# Reviewing swaps in a 65-residue minibinder against a bacterial sigma-70 family factor

The target is an RNA polymerase sigma factor of the sigma-70 family, from Bacteria; the sequence shown may be one domain of it.

Target sequence: MNKGLDKYLEEIGKAKLLTIDEELELVKAVQQKGTDCDEMKQLEKASARFVVSVANQYKDKGLTLMELVDAGMVGLRRAAMKYDLKTDFKFIAYAVWWIRQAIIQAIEEKK

Starting minibinder sequence: NNEEILKEMEKSIKKIEKIPDEEEMKKEFMKFATKHFDGGDEEELYFFSLFIKLFDKVVERRKKQ

Structure prediction before any mutation:
Amino acid sequence: MNKGLDKYLEEIGKAKLLTIDEELELVKAVQQKGTDCDEMKQLEKASARFVVSVANQYKDKGLTLMELVDAGMVGLRRAAMKYDLKTDFKFIAYAVWWIRQAIIQAIEEKK
Amino acid sequence: NNEEILKEMEKSIKKIEKIPDEEEMKKEFMKFATKHFDGGDEEELYFFSLFIKLFDKVVERRKKQ
């Protein structure tokens, strides 16, 4: 019985998709305020479906789905702080690299 | 169209397999993602997940030599 996970998945399914401009404004704010701000929470909520999608590919490797998602969110926060606002790459395209790397690292650290 | 995305995905992965430098591999990954993945609707999430899976297989093959 995974009521916490089910509630989480329900909530992220409701999340509004951001335009590219809305996404950039959140990233700008995170870079100015640090990751402990409302803008980071909004970015995490909007990106959660991507993070879950990536995390799900690493299921059955020793971590629960929520542990993988938590690791992916660490990667998302790192991406937000490091993203070059003047790049031609979309934030989410850049972020998925960091999400993947953080998940892989968490799996390897468990061993 | 889905067939076109799959063909482009295949081309991108084959190009990535041939790139020896990790930073250049990362750039090719991000080019494909930037071109084909916008808002994360269900169809885009499916293709994005598939692209990541294929990319990870390339990375794993390189580690195992």

The structures and the binding effects described here were all computed by a structure prediction model, so they are best read as reasonable guesses and not as measurements.

## Step 1: Glu42Lys with Phe55Ser

Both swaps fell in the binder's third helix. Glu42, near its start, made only slight contact with the target's Arg49. Phe55, further along, lay against the target's Trp97 and Arg100.

The predicted effect of the pair on binding was unfavorable, so the parent sequence stayed as it was. The model could not place this variant reliably, which leaves no new contacts to read. A likely reason is that serine is too small and polar to replace an aromatic ring beside Trp97, while Lys42 brought a positive charge towards the positive Arg49. The two swaps were not separated.

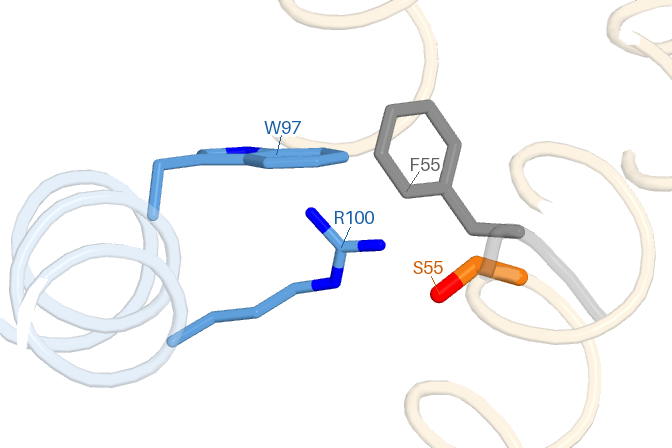
Close-up of the binder's Phe55Ser with the target's Trp97 and Arg100; the old side chain is gray, the new one orange and the target's residues blue. Here and below, any dashes link polar atoms that lie close in one sampled model; the text goes by what most predictions agree on, which may be fewer bonds.

## Step 2: Asp41Glu with Lys53Arg

Asp41 sat in the loop between helices 2 and 3, where it just reached the target's Arg49. Lys53, in helix 3, was similarly marginal, lying near the target's Gln57.

The predicted affinity of this variant about equaled that of the parent sequence, which was kept. Glu41 now rested against the target's Leu17, and Arg53 stayed at the edge of Gln57. Both swaps preserved charge and changed mainly size, at positions with little contact to begin with, which probably explains the small effect.

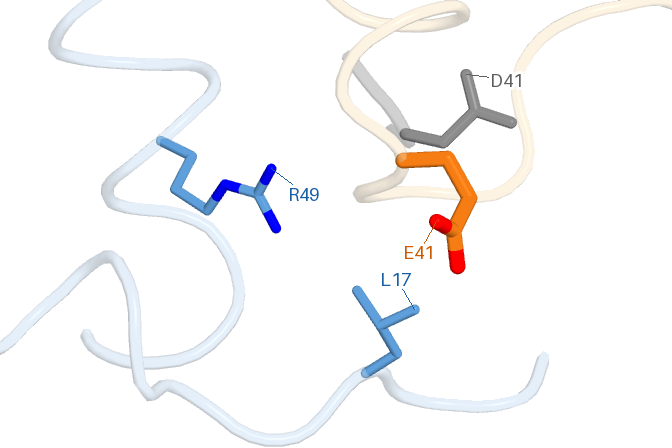
Close-up of the binder's Asp41Glu with the target's Leu17 and Arg49.

## Step 3: Ala33Arg with Leu45Lys and Phe48Gln

These three swaps replaced nonpolar residues with charged or polar ones. Ala33, in helix 2, touched the target's Ala93. In helix 3, Leu45 covered the target's Arg49, Phe50 and Ser53, and Phe48 lay against Phe50 and Val96.

Engagement of the target by the triple variant was predicted to wane, and the parent sequence was retained. Again the model gave no trustworthy placement, so the fate of each contact is unknown. The plausible inference is that long, charged or polar side chains suit this largely nonpolar surface poorly. Which of the three did the damage cannot be told.

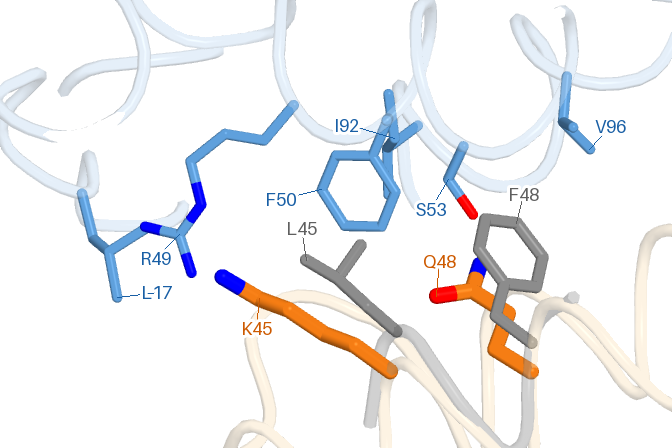
Close-up of the binder's Leu45Lys and Phe48Gln, laid onto the earlier design's pose, with the target's Leu17, Arg49, Phe50, Ser53, Ile92 and Val96.

## Step 4: Thr34Asn

Thr34, in helix 2, lay against the target's Phe89 and Lys90. Its backbone hydrogen-bonded to Lys90, and its side chain hydrogen-bonded to the backbone of the same residue.

According to the prediction, Thr34Asn made the binder better at holding the target, and it was carried forward into the parent sequence. Asn34 kept both hydrogen bonds and still touched Phe89, but its other contact moved from Lys90 to Ala93. The binder's Met30 also gained contact with the target's Trp97. Asparagine is a little larger than threonine and still polar, so it probably extended the contact without giving up the hydrogen bonding. As the only swap in this step, it can take the credit.

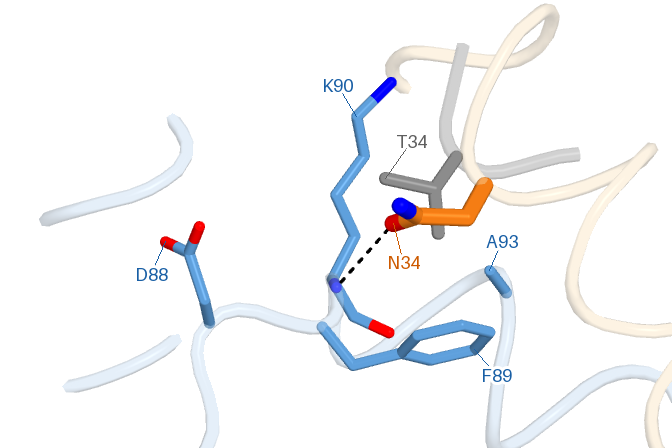
Close-up of the binder's Thr34Asn with the target's Asp88, Phe89, Lys90 and Ala93.

## Step 5: Ala33Val with Asp38Ser and Phe48Leu

Ala33 still touched the target's Ala93. Asp38, in the loop after helix 2, formed a salt bridge with the target's Lys90. Phe48 in helix 3 now met the target's Phe50, Val54 and Val96.

Given these three swaps, the variant was expected to surpass the parent sequence in binding the target, and all three were carried forward. Val33 held on to Ala93, and Leu48 kept Phe50 and Val96 but not Val54. Ser38 only grazed Lys90, so the salt bridge was gone, and Met30 lost Trp97. The contacts do not explain the gain on their own. Valine's extra bulk beside Ala93 may have helped, but the three swaps were never tested apart.

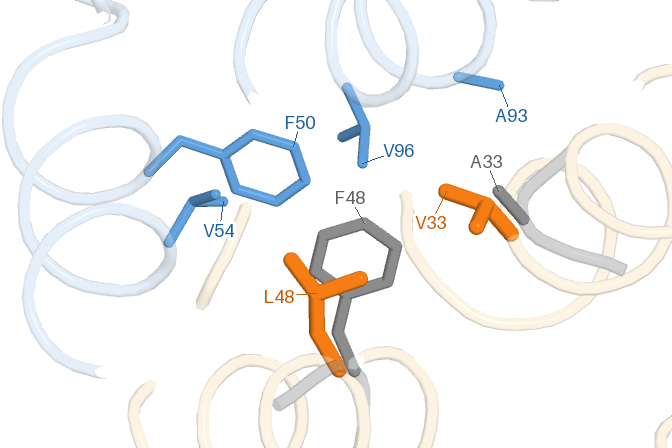
Close-up of the binder's Phe48Leu and Ala33Val with the target's Phe50, Val54, Ala93 and Val96.

## Step 6: Leu45Thr

Leu45 was revisited, this time alone. In the parent sequence it still covered the target's Arg49, Phe50 and Ser53 from helix 3.

The predicted effect on binding was close to null, so leucine stayed in the parent sequence. Thr45 kept only a faint contact with Ser53, while the binder's Ser38 picked up a hydrogen bond to the target's Lys90. Losing so much contact would normally be expected to cost something, and the contacts do not fully explain why it did not. What the step does suggest is that Leu45 contributed less than its number of neighbors implied.

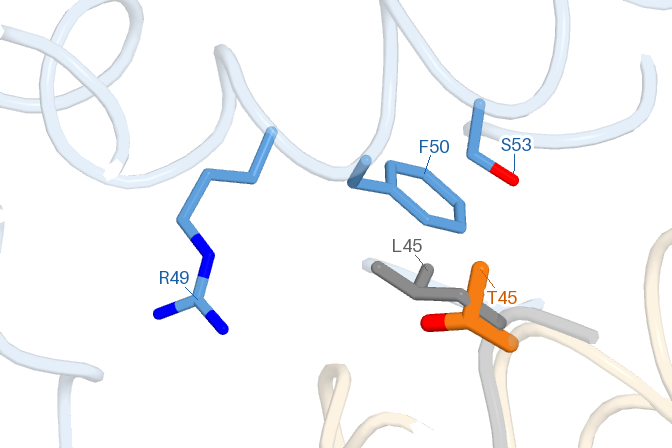
Close-up of the binder's Leu45Thr with the target's Arg49, Phe50 and Ser53.

## Step 7: Lys27Tyr with Ser49Arg

Lys27, in helix 2, had no steady contact with the target. Ser49, in helix 3, was busier: its side chain hydrogen-bonded to the target's Ser53 and Gln57, its backbone hydrogen-bonded to Gln57, and it lay against Gln57 as well.

The predicted affinity of the double variant exceeded that of the parent sequence, and both swaps were carried forward. Tyr27 now lay against the target's Phe89. The binder's Arg49 kept the hydrogen bond to Ser53 and the backbone bond to Gln57, and touched both residues. Ser38 again hydrogen-bonded to Lys90, while Leu45 lost the target's Arg49. An aromatic side chain beside Phe89 and a longer one over Ser53 are both plausible sources of the gain, but their shares are unknown.

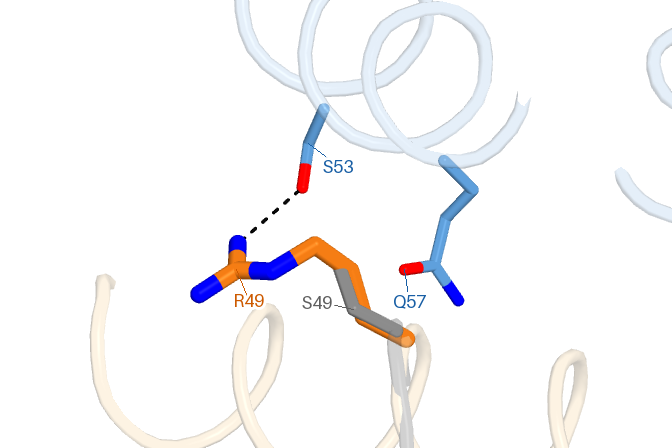
Close-up of the binder's Ser49Arg with the target's Ser53 and Gln57.

## Step 8: Gly40Glu with Asp56Gln

Gly40, in the loop before helix 3, used its backbone to hydrogen-bond to the target's Arg49. Asp56, in helix 3, hydrogen-bonded to the target's Tyr58 and formed a salt bridge with Arg100.

Engagement of the target by this variant was predicted to wane severely, and the parent sequence was kept. Glu40 lost the backbone bond and made only loose contact with the target's Leu17, Leu18, Thr19 and Ile20. Gln56 hydrogen-bonded to both Tyr58 and Arg100, but, being neutral, it could not form a salt bridge. That lost charge pairing is a reasonable suspect, though Gly40Glu may share the blame. Ser38 also lost its bond to Lys90, and Leu45 its contact with Ser53.

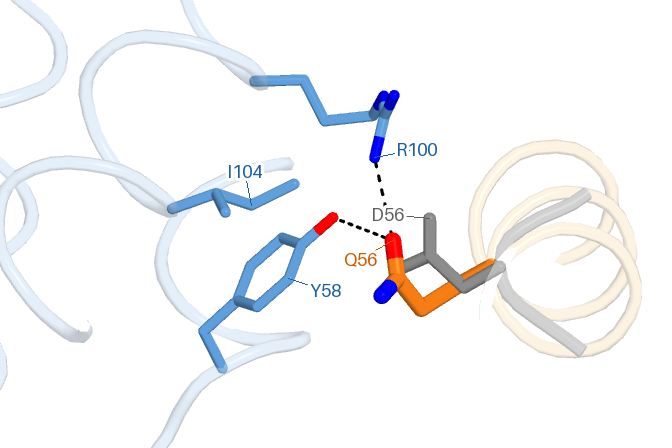
Close-up of the binder's Asp56Gln with the target's Tyr58, Arg100 and Ile104.

## Step 9: Asp21Ser

Asp21 sat in the loop between helices 1 and 2 and had no steady contact with the target.

According to the prediction, Asp21Ser made the binder about as good at holding the target as before, and the parent sequence kept its aspartate. Ser21 touched nothing either. The hydrogen bond between the binder's Ser38 and the target's Lys90 disappeared, without visible consequence. The simplest inference is that position 21 lies too far from the target for its charge to matter much.

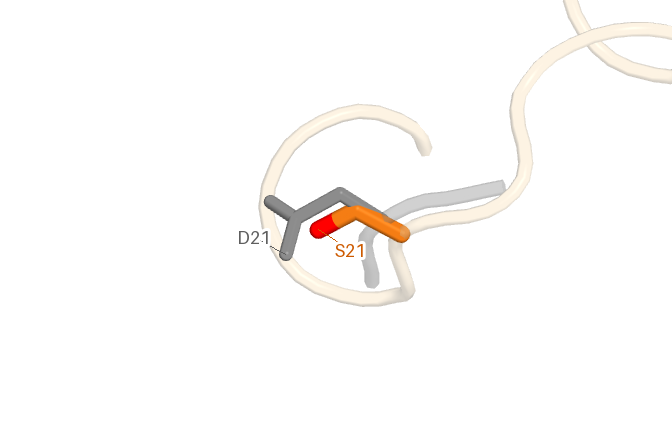
Close-up of the binder's Asp21Ser, with no target residue close enough to be drawn.

## Step 10: Met30Ile with Phe37Ile

Met30, in helix 2, lay against the target's Phe89 and Tyr94. Phe37, where helix 2 gives way to the loop, hydrogen-bonded through its backbone to the target's Lys90.

Given this pair, the variant was expected to surpass the parent sequence in binding the target, and both swaps were carried forward. Ile30 reached Phe89, Ala93, Tyr94 and Trp97, while Ile37 gave up the backbone bond and rested against Phe50. Elsewhere, the binder's Phe29 gained Arg100, Lys31 gained Phe89, and Leu45 regained the target's Arg49. Polar contacts were lost: Ser38 with Lys90, and both Gly40 and Glu42 with Arg49. Wider nonpolar contact probably outweighed those losses, although the two isoleucines were not tested separately.

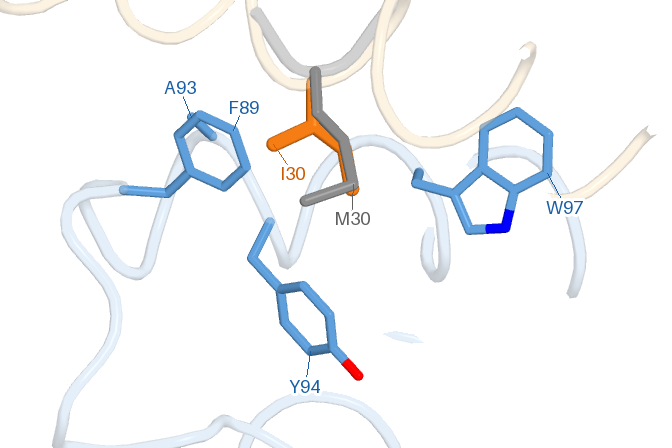
Close-up of the binder's Met30Ile with the target's Phe89, Ala93, Tyr94 and Trp97.

## Step 11: Leu45Phe with Phe55Tyr

Leu45 once more covered the target's Arg49, Phe50 and Ser53, and Phe55 still lay against Trp97 and Arg100.

The predicted effect of the pair on binding was roughly null, and neither swap was kept. Phe45 and Tyr55 touched the same target residues as their predecessors. Around them, the binder's Ile37 regained its backbone bond to Lys90 and Glu42 its salt bridge with Arg49, while Leu48 lost Val96. Both swaps kept large, mostly nonpolar side chains in place, which fits the lack of change.

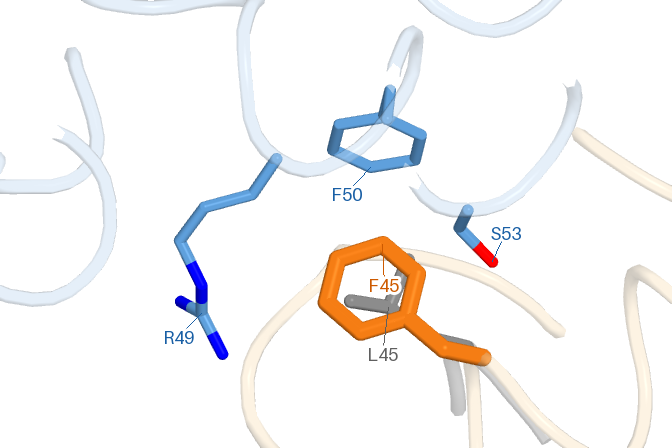
Close-up of the binder's Leu45Phe with the target's Arg49, Phe50 and Ser53.

## Step 12: Ile19Ala with Phe55Tyr

Ile19, in the loop between helices 1 and 2, had no steady contact with the target. Phe55Tyr appeared again, starting from the same contacts with Trp97 and Arg100.

The predicted affinity of this variant about equaled that of the parent sequence, which stood. Ala19 also touched nothing. Tyr55 kept Arg100 but not Trp97, and the binder's Phe29 let go of Arg100. Tyrosine's ring probably preserved enough of what phenylalanine offered, and trimming a residue away from the interface did little.

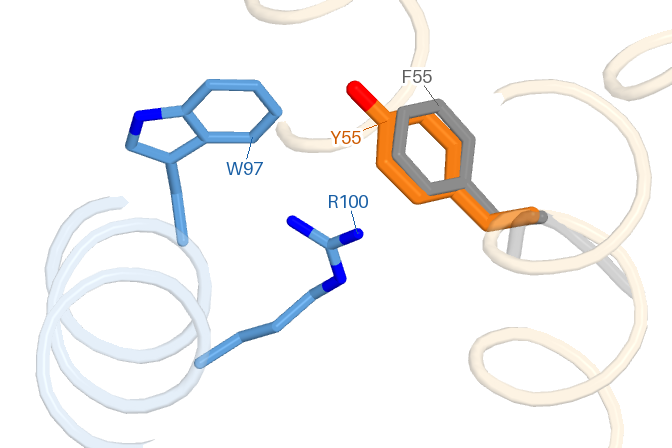
Close-up of the binder's Phe55Tyr, from the variant with Ile19Ala, with the target's Trp97 and Arg100.

## Step 13: Glu42Asp with Phe55Tyr

By this stage Glu42, at the start of helix 3, had no steady contact with the target. Phe55 was as before, against Trp97 and Arg100.

Engagement of the target was predicted to persist almost unchanged, and the parent sequence was kept. Asp42 made no steady contact, and Tyr55 again held Arg100 without Trp97. Glu42Asp merely shortened a negatively charged side chain, and Tyr55 stayed aromatic, so a small effect is unsurprising.

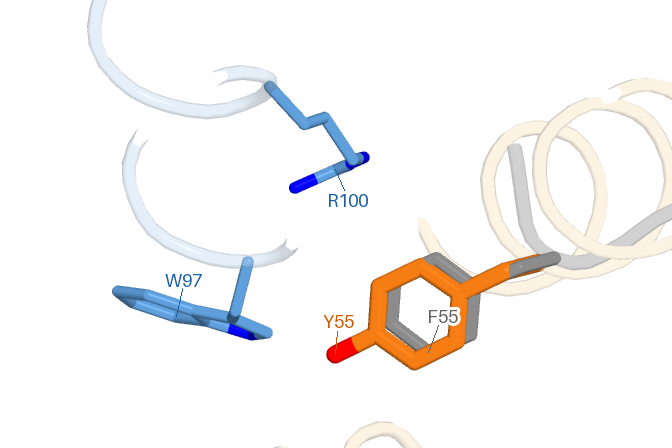
Close-up of the binder's Phe55Tyr, from the variant with Glu42Asp, with the target's Trp97 and Arg100.

## Step 14: Asp21Ser with Arg61Lys

Asp21 was tried again, now with Arg61, which sits late in helix 3. Neither had steady contact with the target.

According to the prediction, the pair made the binder neither clearly better nor clearly worse at holding the target, and the parent sequence was unchanged. Ser21 and Lys61 were equally free of contacts. Distance from the target is the likely reason, and Arg61Lys kept its positive charge in any case.

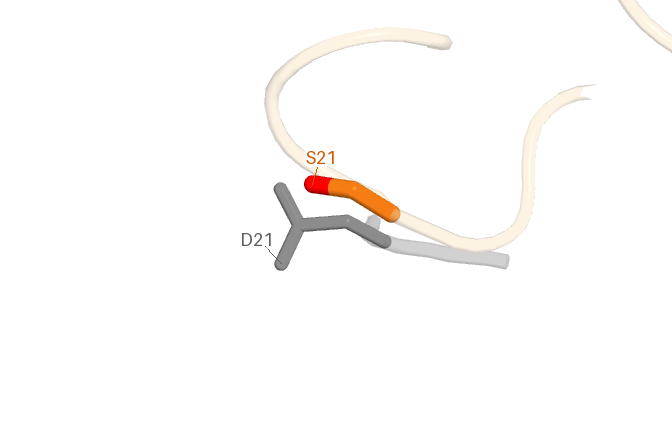
Close-up of the binder's Asp21Ser, from the variant with Arg61Lys, with no target residue close enough to be drawn.

## Step 15: Gly39Leu with Arg49Leu

Gly39, in the loop between helices 2 and 3, only brushed the target's Leu17 and Phe50. The binder's Arg49 hydrogen-bonded to Ser53, touched Ser53 and Gln57, and hydrogen-bonded to Gln57 through its backbone.

Given this pair, the variant was expected to fall short of the parent sequence in binding the target, and neither swap was kept. Leu39 gained contact with Phe50 and Ile92. Leu49 touched Ser53, Val54 and Gln57 and kept the backbone bond, but its side chain could not hydrogen-bond to Ser53. That loss may have mattered, as may the contacts that vanished elsewhere: Lys31 with Phe89, Val33 with Val96, and Leu45 with the target's Arg49. Leucine in the loop cannot be cleared either.

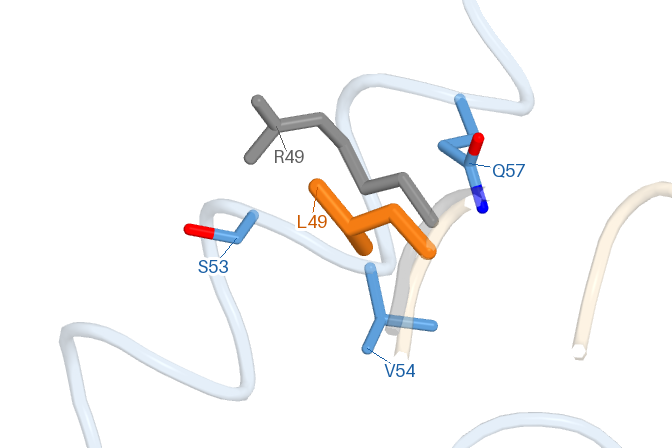
Close-up of the binder's Arg49Leu with the target's Ser53, Val54 and Gln57.

## Step 16: Leu45Gln with Lys53Asp and Phe55Asn

All three swaps lay in helix 3. Leu45 covered the target's Arg49, Phe50 and Ser53, Lys53 skirted Gln57, and Phe55 lay against Trp97 and Arg100.

The predicted effect of the trio on binding was strongly unfavorable, and the parent sequence was retained. Gln45 kept Phe50 and Ser53 and added a hydrogen bond to Ser53. Asp53 stayed marginal. Asn55 was left with only weak contact to Trp97 and Arg100, so losing the aromatic ring is the likeliest cause, although the charge reversal at position 53 cannot be excluded. A few new contacts elsewhere, such as the binder's Lys26 with Trp98, did not make up the difference.

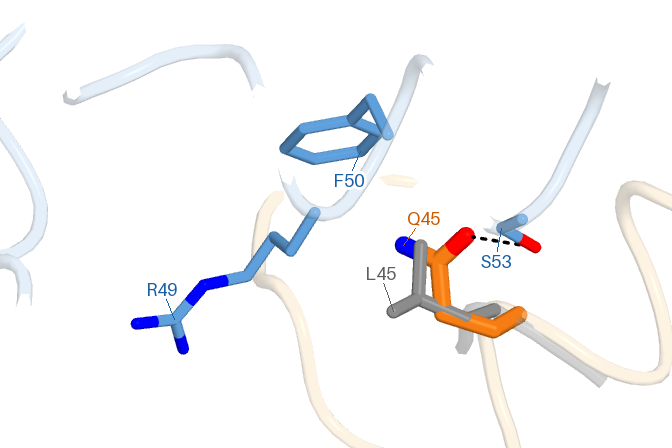
Close-up of the binder's Leu45Gln with the target's Arg49, Phe50 and Ser53.

## Step 17: Lys26Tyr with Phe55Arg

Lys26, in helix 2, lay against the target's Trp97, which Phe55 also touched from helix 3 along with Arg100.

The predicted affinity of this variant trailed far behind that of the parent sequence, which was kept. The model found no dependable placement, so no new contacts can be described. Arginine at position 55 would have replaced a ring with a positive charge near the positive Arg100, a likely source of trouble. The part played by Tyr26 is unknown.

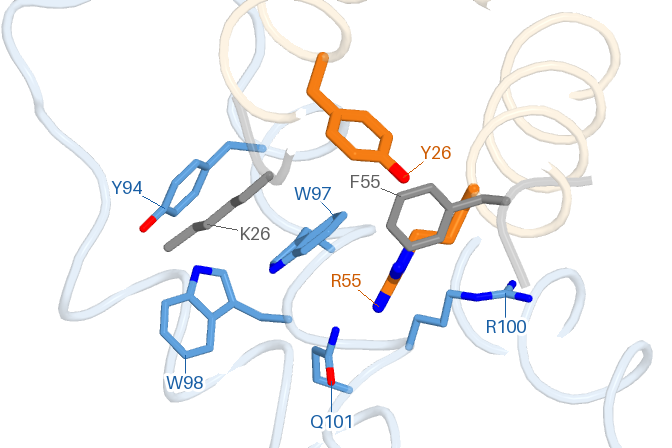
Close-up of the binder's Phe55Arg and Lys26Tyr with the target's Tyr94, Trp97, Trp98, Arg100 and Gln101.

## Step 18: Lys26Leu with Phe29Tyr and Ser38Gln

Lys26 still lay against the target's Trp97. Phe29, also in helix 2, touched Val96, Trp97 and Arg100, and Ser38 in the loop only skimmed Lys90.

Engagement of the target by the triple variant was predicted to wane drastically, and none of the swaps was kept. Yet Leu26 still met Trp97, Tyr29 still met Val96 and Trp97, and Gln38 still skimmed Lys90. The losses were Phe29's contact with Arg100, Ile30's with Trp97 and Val33's with Val96. These seem too modest to explain so large a drop, and no single swap can be blamed.

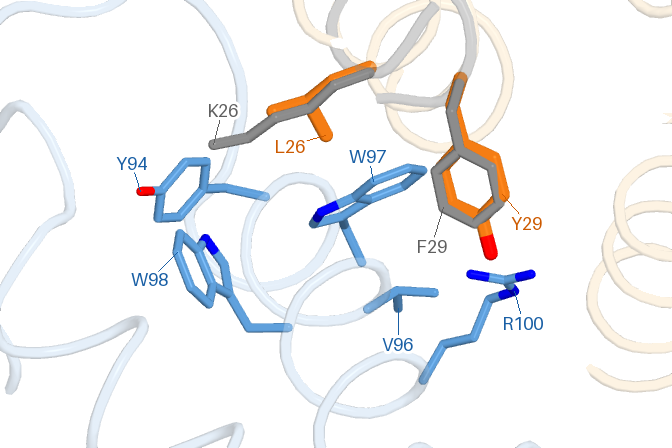
Close-up of the binder's Phe29Tyr and Lys26Leu with the target's Tyr94, Val96, Trp97, Trp98 and Arg100.

## The resulting design

The best design overall was the parent sequence as it stood after Met30Ile with Phe37Ile. It differed from the start by eight swaps: Lys27Tyr, Met30Ile, Ala33Val, Thr34Asn, Phe37Ile, Asp38Ser, Phe48Leu and Ser49Arg. It was predicted to bind far better than the starting design, with a confidently modelled interface.

Final minibinder sequence: NNEEILKEMEKSIKKIEKIPDEEEMKYEFIKFVNKHISGGDEEELYFLRLFIKLFDKVVERRKKQ

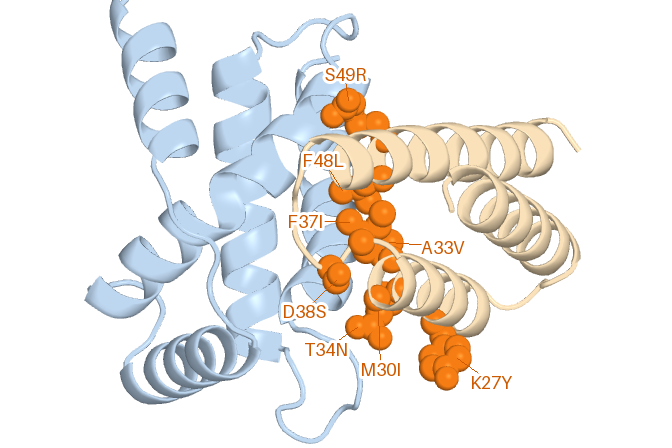
The whole final complex, with the target in pale blue, the binder in pale orange, and the side chains that differ from the start as orange spheres.

## What this target wants from a binder

The predictions favor two helices that cover the target's aromatic and nonpolar residues, with a few well-placed polar contacts around them.

The clearest demand is for an aromatic side chain at position 55, beside the target's Trp97 and Arg100. Tyrosine was tolerated there three times, whereas serine, asparagine and arginine each appeared in variants predicted to be worse, though always with other swaps. At position 34, asparagine is favored on its own evidence: it is small and polar, and it bonds to the backbone of Lys90 while touching Phe89 and Ala93.

Along helix 2, the predictions favor isoleucine at 30, valine at 33 and tyrosine at 27, facing Phe89, Ala93 and their neighbors. In helix 3, they favor leucine at 48, and arginine at 49 for its contacts with Ser53 and Gln57. Each of these arrived with companions, so their individual worth is uncertain. Asp56 is best kept for its salt bridge with Arg100, and Lys26 and Phe29 are best left alone, since every variant that altered any of these three was predicted to be much worse.

Position 45 is more forgiving than its contacts suggest: threonine alone changed little, as did phenylalanine alongside Phe55Tyr. Lysine and glutamine there appeared only in losing groups. Positions 19, 21 and 61 made no steady contact, and the swaps tried there had little predicted effect, so they are poor places to look for affinity.

The things to avoid are polar or charged replacements on the nonpolar face, and added positive charge near the target's Arg49 or Arg100. Bulkier residues at Gly39 and Gly40 also call for caution, although neither was tested alone. The salt bridge from position 38 to Lys90 appears dispensable, since the design that lost it was predicted to improve with its accompanying swaps.